A single phenylalanine stood out at this site on archease from a Micrarchaeota archaeon. It was the only aromatic side chain in a patch of strands rich in lysine and glutamate, beside a short loop of threonine and serines. The binder was a nanobody of 115 residues. All the structures and effects on binding described here came from computer prediction, and none from an experiment at the bench.

The target sequence was: MSYKFLEHTSDIVIQAEGGSFEDALQEVAKGMITQMGSKKARKKEKMAFEIRQKETREDDVVAVLTEIVATCESEPFTPAAIKIKKTSSGFFVEMSGERKQPENIIKAVTYHGLKIEQNTEEREDKEGKERWRITVLFDI

The starting nanobody was: QVQLQESGGGLVQAGGSLRLSCAASGSISSDYVLTWYRQAPGKQREWVATMLSDGDLFYASSVEGRFTLSRDNAKNTVYLQMNSLKPEDTAVYYCNLKDDGADYWGQGTQVTVSS

Modelled complex:
């Protein structure tokens, strides 16, 4: 008789794009709050906070997303919507949602598999469009 | 170095209006964040409203629709117009300026709303 249980790590990968770094980061955050239950939350209340800019863009991604997760777990708060703006000192985050525990836990925002890609596309000589792509692995 | 001075607080009956000012002296970059906070006795400081230097405005749900941010760049002053005031709005109101990694606070102005 032989049965074997394998360890299983739950994680999700979110890949998002935007016209700026902060736009792509905002789209990652939208995916992250969907995992936390955003589709079932109402916009009853708003919260806002700032995150100081870090030494690298990778550190910025991890710091911003981690602060959102930590805030949502400690208040508690389940965001229905999120906005991220770049400021001179870092990032400004506004969340709209409800004061209730998130439906699903995000255990960690990880550096593993974290990718930040920037491309500039030219289609006509009057518009050079930046495209940012951010890929983040979350431990759930 | 920046110095902030709040003004415009006072006593008002419920339903009334006040306009707070946050006047900044000194050199401010073109890329700043100005935030109003308030603190009632025995309570934690509460976010009220934020103006980004590009003109984007954000309000706490408790004040949205009643409070309005505006600015006069010639005077380096940001205003908080407070309408339909409620006793729950009673607090000391502080302005905060984040500019170029530095964090500046005013001394606060008292707003008291009687029922």
């Amino acid at each position: 008789m032989s049965y074997k249980f394998l360890e299983h790590t739950s994680d999700i990968v979110i890949q998002a794009e935007g016209g700026s770094f902060e736009d792509a980061l905002q789209e990652v955050a939208k995916g992250m709050i969907t995992q936390m239950g955003s589709k079932k939350a109402r916009k009853k209340e708003k919260m806002a906070f700032e995150i100081r800019q870090k030494e690298t863009r990778e550190d910025d991604v991890v710091a911003v997303l981690t602060e959102i997760v930590a805030t949502c777990e400690s208040e508690p708060f389940t965001p229905a919507a999120i906005k991220i703006k770049k400021t001179s000192s870092g990032f400004f985050v506004e969340m709209s949602g409800e004061r209730k525990q998130p439906e699903n836990i995000i255990k960690a925002v990880t550096y593993h598999g974290l990718k930040i890609e920037q491309n500039t596309e030219e289609r006509e000589d009057k518009e050079g469009k930046e495209r940012w792509r951010i890929t983040v692995l979350f431990d759930i | 170095q920046v110095q902030l001075q709040e003004s415009g607080g006072g006593l008002v009956q419920a339903g009334g209006s006040l306009r707070l000012s946050c006047a900044a002296s000194g050199s401010i970059s073109s890329d700043y964040v100005l935030t109003w906070y308030r603190q009632a006795p025995g309570k934690q400081r509460e976010w009220v409203a934020t103006m980004l230097s590009d003109g984007d405005l954000f309000y706490a749900s408790s004040v949205e629709g009643r409070f309005t941010l505006s600015r006069d760049n010639a005077k380096n002053t940001v205003y908080l117009q407070m309408n339909s005031l409620k006793p729950e709005d009673t607090a000391v109101y502080y302005c905060n300026l984040k500019d170029d990694g530095a964090d500046y606070w005013g001394q606060g102005t008292q707003v008291t709303v009687s029922s």

Residues were numbered sequentially along each chain, without an antibody numbering scheme. In the starting model, Thr50, Leu52 and Phe58 of the nanobody's CDR2 gathered around that phenylalanine, the target's Phe92. CDR1 and CDR3 reached the target loop from Thr87 to Ser89, while framework residues lay along the target strand from Lys46 to Ala48. Each mutant was made from, and compared with, the best design so far, called the reference.

Changing the nanobody's Asp56 to Gln, in CDR2, was predicted to impair binding. The aspartate had formed a salt bridge with the target's Lys85, which the glutamine only grazed. Glutamine can make hydrogen bonds but has no negative charge to offer a lysine, and that probably explained the cost. The backbone hydrogen bond from the nanobody's Gly101 to the target's Ser89 also disappeared. The starting design remained the reference.

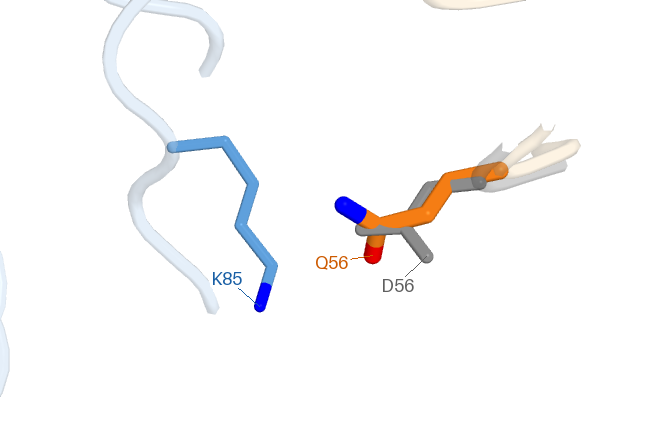
Asp56 to Gln is shown beside the target's Lys85, with the old side chain in gray, the new one in orange and target residues in blue. The close-ups each come from a single predicted structure, whose polar contacts are dashed; a bond that most other predictions lack is treated as absent in the text.

The mutant that took Lys98 to Asp, in CDR3, was predicted to bind far more weakly. The lysine had rested against the target's Glu50 and formed a salt bridge with it. The mutant could not be placed reliably on the target, so its contacts were unknown. In the old arrangement, however, an aspartate would have removed the attraction and brought one negative charge toward another.

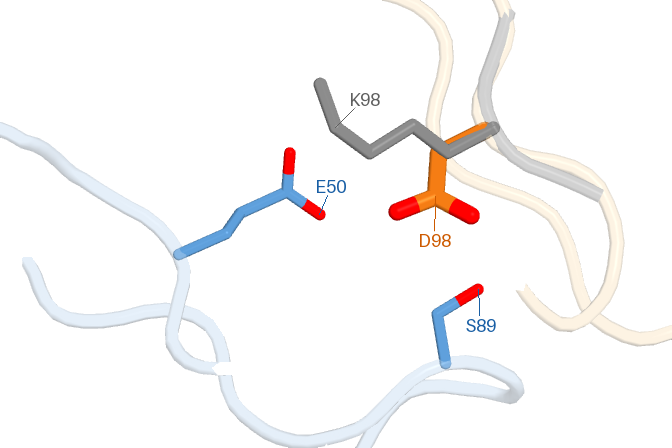
Lys98 to Asp is laid onto the earlier design's pose, with the target's Glu50 and Ser89.

Phe58 to Ile, in CDR2, was predicted to be severely damaging. The nanobody's phenylalanine had lain against the target's Lys85, Phe92 and Glu94, whereas the isoleucine mutant gave no trustworthy model of the complex. A flat ring can meet another aromatic ring while also covering the carbon stems of lysine and glutamate. Isoleucine is hydrophobic too, but it is shorter and branches near the backbone, so it probably could not cover the same surface.

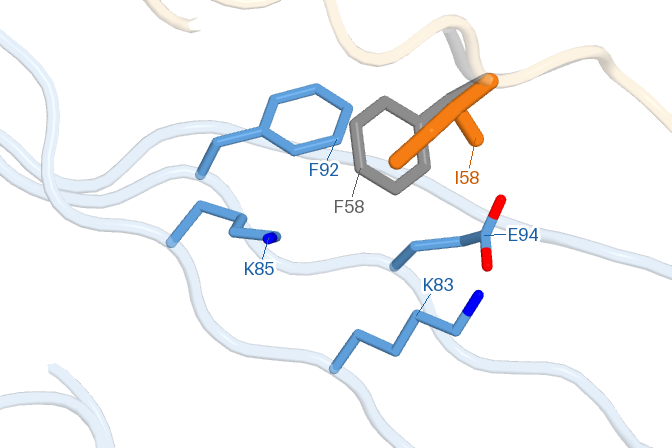
Phe58 to Ile is laid onto the earlier design's pose, among the target's Lys83, Lys85, Phe92 and Glu94.

Changing Leu52 to Tyr, also in CDR2, was predicted to impair binding greatly. The leucine had fitted against the target's Lys85 and Phe92, and with tyrosine the binding arrangement became uncertain. An aromatic ring might seem a natural partner for Phe92, but tyrosine is longer and more rigid than leucine and ends in a polar hydroxyl. It plausibly did not suit the space available.

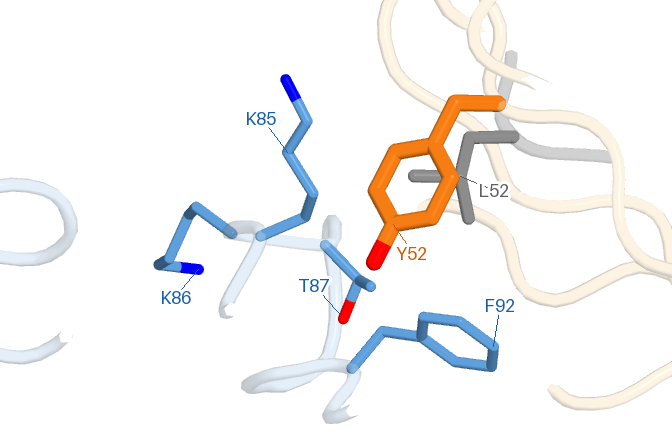
Leu52 to Tyr is shown with the target's Lys85, Lys86, Thr87 and Phe92.

With Phe58 changed to Ser, the nanobody was predicted to bind more weakly. The serine still touched the target's Phe92 and made a hydrogen bond to Glu94, but the contact with Lys85 was gone. The new bond apparently did not repay the loss of the ring's broad surface. Still, this small polar residue cost less than isoleucine had, a warning against judging a replacement by hydrophobicity alone.

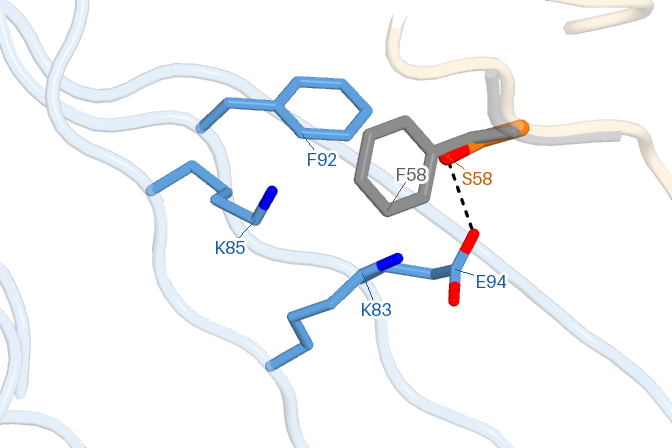
Phe58 to Ser is shown with the target's Lys83, Lys85, Phe92 and Glu94.

Phe58 to Trp was predicted to be highly damaging. In place of the phenylalanine's fit against the target's Lys85, Phe92 and Glu94, there was no dependable arrangement to inspect. Tryptophan preserved aromatic character, so that property was evidently insufficient. Its larger double ring may have been too bulky to lie among those side chains.

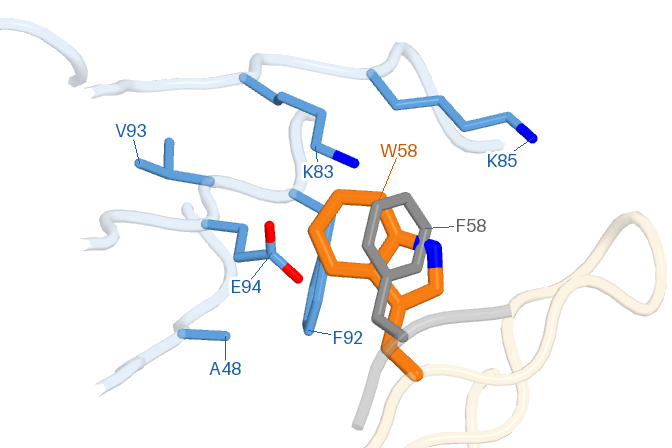
Phe58 to Trp is shown with the target's Ala48, Lys83, Lys85, Phe92, Val93 and Glu94.

The change of Lys98 to Glu was predicted to impair binding severely. It removed the positive partner of the target's Glu50 and left the nanobody's position unresolved. Glutamate reaches farther than aspartate, yet both fared very badly, which pointed to charge as the shared problem. Without a neutral replacement, the loss of the salt bridge could not be separated from repulsion between acids.

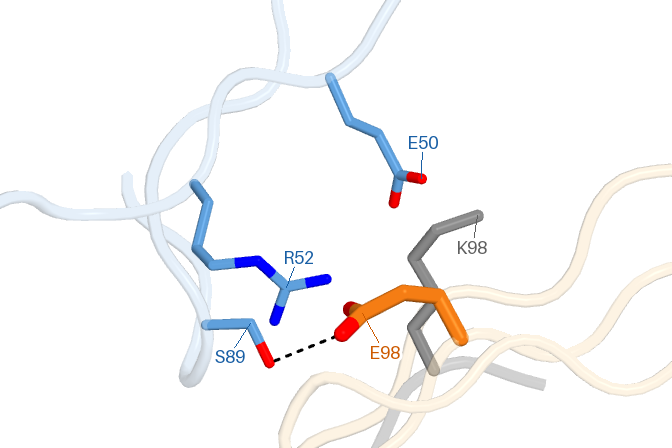
Lys98 to Glu is shown with the target's Glu50, Arg52 and Ser89.

Tyr32 to Gln, in CDR1, was predicted to be tolerated, with binding about unchanged. The tyrosine had only brushed the target's Ser88, and the glutamine made no lasting contact, so the ring seemed to contribute little. The backbone bond from the nanobody's Gly101 to the target's Ser89 vanished here too, suggesting that its loss need not be costly. With no gain to keep, the starting design stayed the reference.

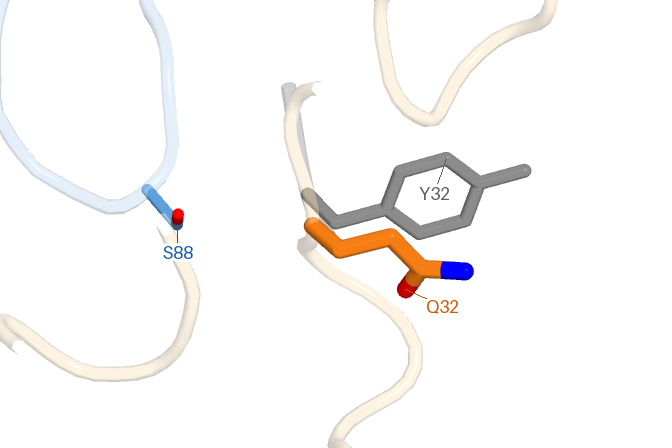
Tyr32 to Gln is shown near the target's Ser88.

Changing Asp31 to Glu, in CDR1, was predicted to improve binding. The aspartate had leaned on the target's Ser88 and hydrogen bonded to it through the nanobody's backbone. Glutamate kept that bond, as might be expected of an interaction that uses no side-chain atoms, but lost the close packing. The contacts therefore did not explain why the longer acid was preferred. This mutant became the reference, and Glu31 was carried forward.

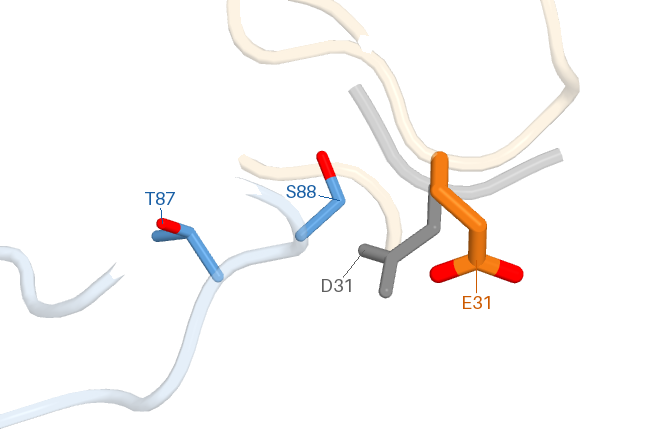
Asp31 to Glu is shown beside the target's Thr87 and Ser88.

The Leu52 to Glu mutant was predicted to bind much more weakly than the new reference. Leucine's contacts with the target's Lys85 and Phe92 gave way to a complex that could not be modelled with confidence. Although an acid might have paired with Lys85, it would also have put a charge against the nonpolar ring of Phe92. Together with the tyrosine result, this suggested that the position suited a compact, nonpolar side chain.

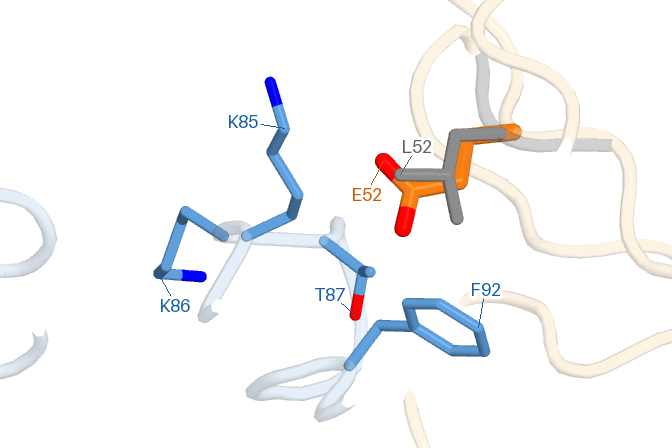
Leu52 to Glu is laid onto the earlier design's pose, with the target's Lys85, Lys86, Thr87 and Phe92.

Asp56 to Ala was predicted to be damaging. The salt bridge to the target's Lys85 was lost, and the alanine had no persistent contact with the target. Because a methyl group is unlikely to crowd its neighbors, this mutant supported the idea that the missing charge, more than the added length, had been the trouble with glutamine.

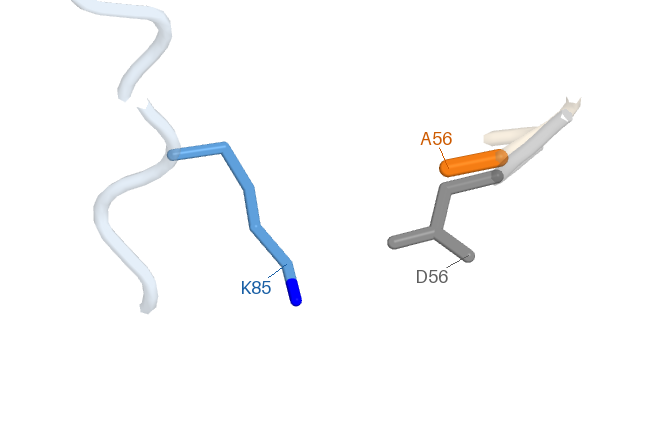
Asp56 to Ala is shown near the target's Lys85.

The change of Tyr59 to Gln, in CDR2, was predicted to be advantageous. Both side chains made only glancing contact with the target's Lys46 and Glu94. The visible difference lay in CDR3, where the nanobody's Asp100 gained a backbone hydrogen bond to the target's Ser89. A small shift in how the nanobody sat might have been responsible, but nothing at position 59 itself explained the gain. The mutant carrying Glu31 and Gln59 became the reference.

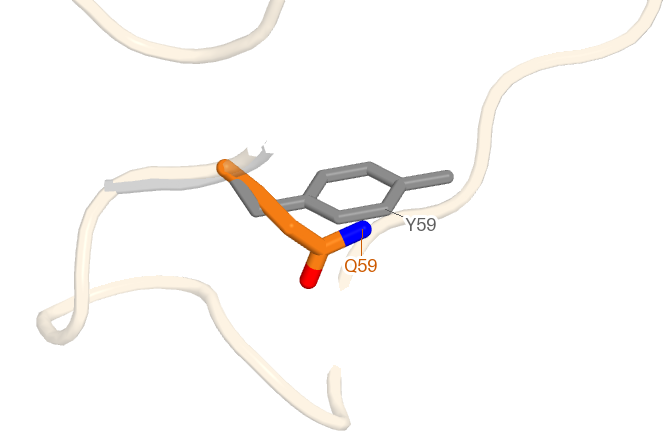
Tyr59 to Gln is shown with no target residue near enough to be drawn.

Phe58 to Asn was predicted to impair binding greatly. The asparagine stayed against the target's Phe92 and Glu94 and formed a hydrogen bond to Lys83, but it no longer contacted Lys85. As with serine, a new polar bond seemed a poor exchange for the ring. The contacts did not reveal why the penalty was larger here than with serine.

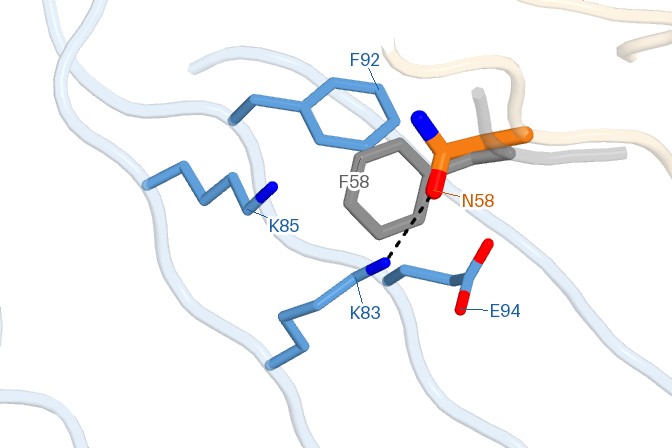
Phe58 to Asn is shown with the target's Lys83, Lys85, Phe92 and Glu94.

With Asp100 changed to Asn, in CDR3, the nanobody was predicted to bind more tightly. Both residues used their backbone to hydrogen bond with the target's Ser88 and Ser89, so the contacts offered no explanation. Asparagine has nearly the shape of aspartate without its charge, and a neutral group may have been easier to hold close to this uncharged loop. Asn100 joined Glu31 and Gln59 in the new reference.

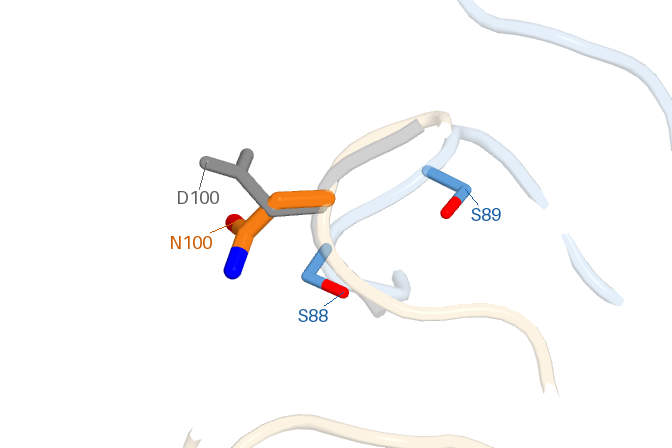
Asp100 to Asn is shown beside the target's Ser88 and Ser89.

A large loss of binding was predicted for Phe58 to Leu. The ring's contacts with the target's Lys85, Phe92 and Glu94 could not be compared with new ones, because the mutant had no convincing placement. Leucine branches farther from the backbone than isoleucine and is often a mild substitute for phenylalanine. Its poor showing suggested that the particular size and flatness of the ring mattered.

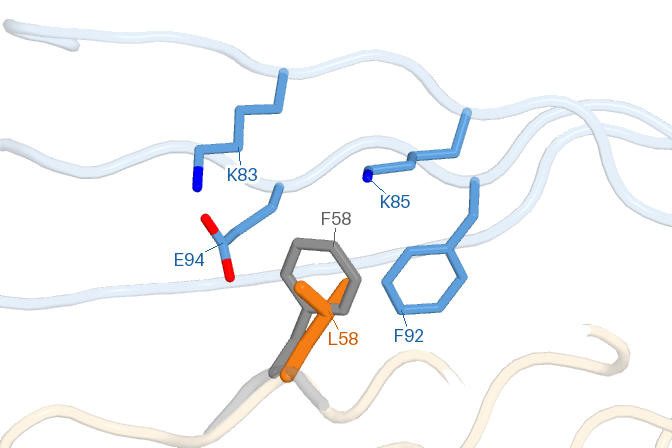
Phe58 to Leu is shown with the target's Lys83, Lys85, Phe92 and Glu94.

Gly101 to Tyr, in CDR3, was predicted to be very damaging. The glycine's backbone had bonded to the target's Ser89, whereas the tyrosine merely skimmed the target's Arg52. The nanobody's Asn100 lost its bonds to Ser88 and Ser89, its backbone and that of Asp99 bonded to Arg52 instead, and its Lys98 came against Ser89. Glycine permits tight turns and close approach, so a bulky ring probably forced the loop into a different position, whose new contacts did not compensate.

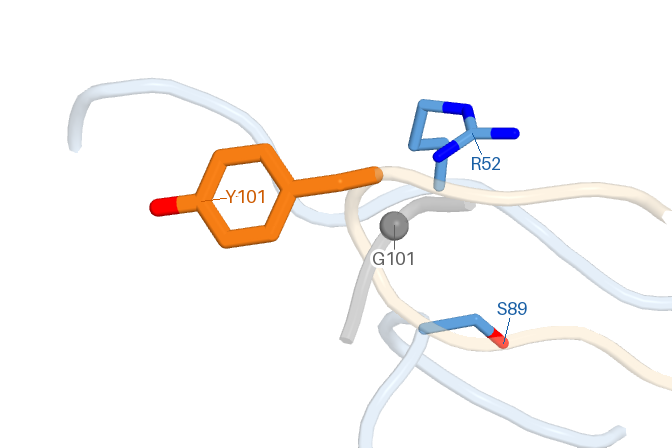
Gly101 to Tyr is shown with the target's Arg52 and Ser89.

The mutant with Phe58 changed to Arg was predicted to bind far more weakly. No reliable complex emerged to replace the ring's fit against the target's Lys85, Phe92 and Glu94. Arginine has a flat end and could in principle have paired with Glu94. However, it is long and flexible, and its positive charge would have sat near the target's Lys83 and Lys85, probably compounding the loss of the ring.

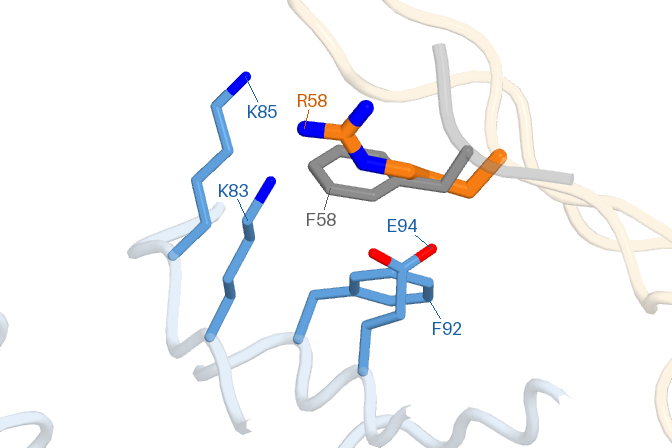
Phe58 to Arg is shown with the target's Lys83, Lys85, Phe92 and Glu94.

Changing Asp56 to His was predicted to impair binding. The histidine made only slight contact with the target's Lys85, where the aspartate had formed a salt bridge. Glutamine, alanine and histidine differ widely in shape, but none is negatively charged and each carried a clear penalty. The lost charge pairing was the simplest explanation for them all.

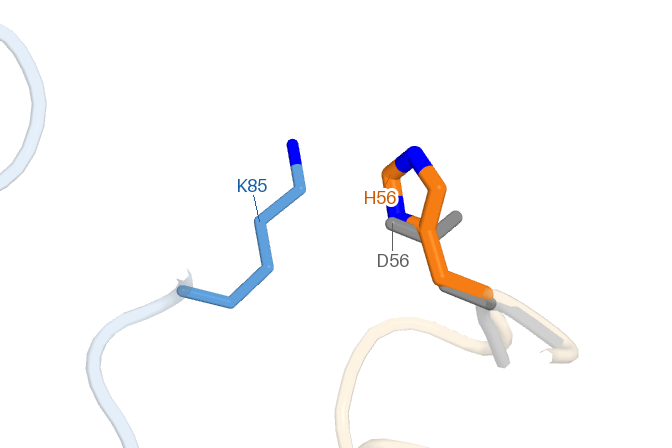
Asp56 to His is shown beside the target's Lys85.

The best design overall combined Asp31 to Glu, Tyr59 to Gln and Asp100 to Asn. It was predicted to bind far more tightly than the starting nanobody, and its interface was modelled with confidence.

Its sequence was: QVQLQESGGGLVQAGGSLRLSCAASGSISSEYVLTWYRQAPGKQREWVATMLSDGDLFQASSVEGRFTLSRDNAKNTVYLQMNSLKPEDTAVYYCNLKDNGADYWGQGTQVTVSS

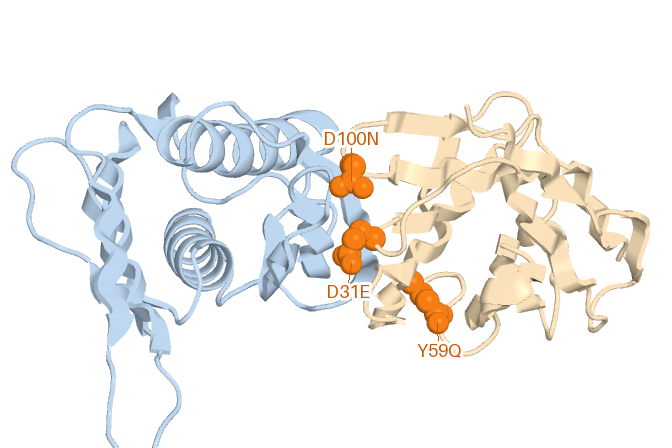
The whole final complex is shown with the target in pale blue, the nanobody in pale orange and the side chains that differ from the start as orange spheres.

Taken together, the predictions favored a binder that fitted closely around the target's Phe92 and Lys85, with phenylalanine at nanobody position 58 and a compact, nonpolar leucine at 52. They also favored complementary charges, namely an acid at 56 for the target's Lys85 and a lysine at 98 for its Glu50. Along the target's Ser88 and Ser89, the preferred design made backbone hydrogen bonds through Glu31, Asn100 and Gly101. Glutamine was preferred to tyrosine at 59 for reasons that stayed unclear, while position 32 accepted either.

Other contacts persisted in the final model but were never varied, so their importance was untested. The nanobody's Val33 met the target's Thr87, its Thr50 met Phe92, and its Trp47 lay along Lys46 to Ala48. Its Ser61 bonded to the backbone of the target's Lys46, and its Glu64 paired with that lysine's charge.

The predictions argued against replacing the ring at 58 with aliphatic, polar, basic or larger aromatic side chains, and against a bulky ring or an acid at 52. They also disfavored removing the charge at 56, reversing it at 98, or adding bulk at 101. The gains they favored came from modest changes around the edge of the interface, with the central packing and salt bridges left intact.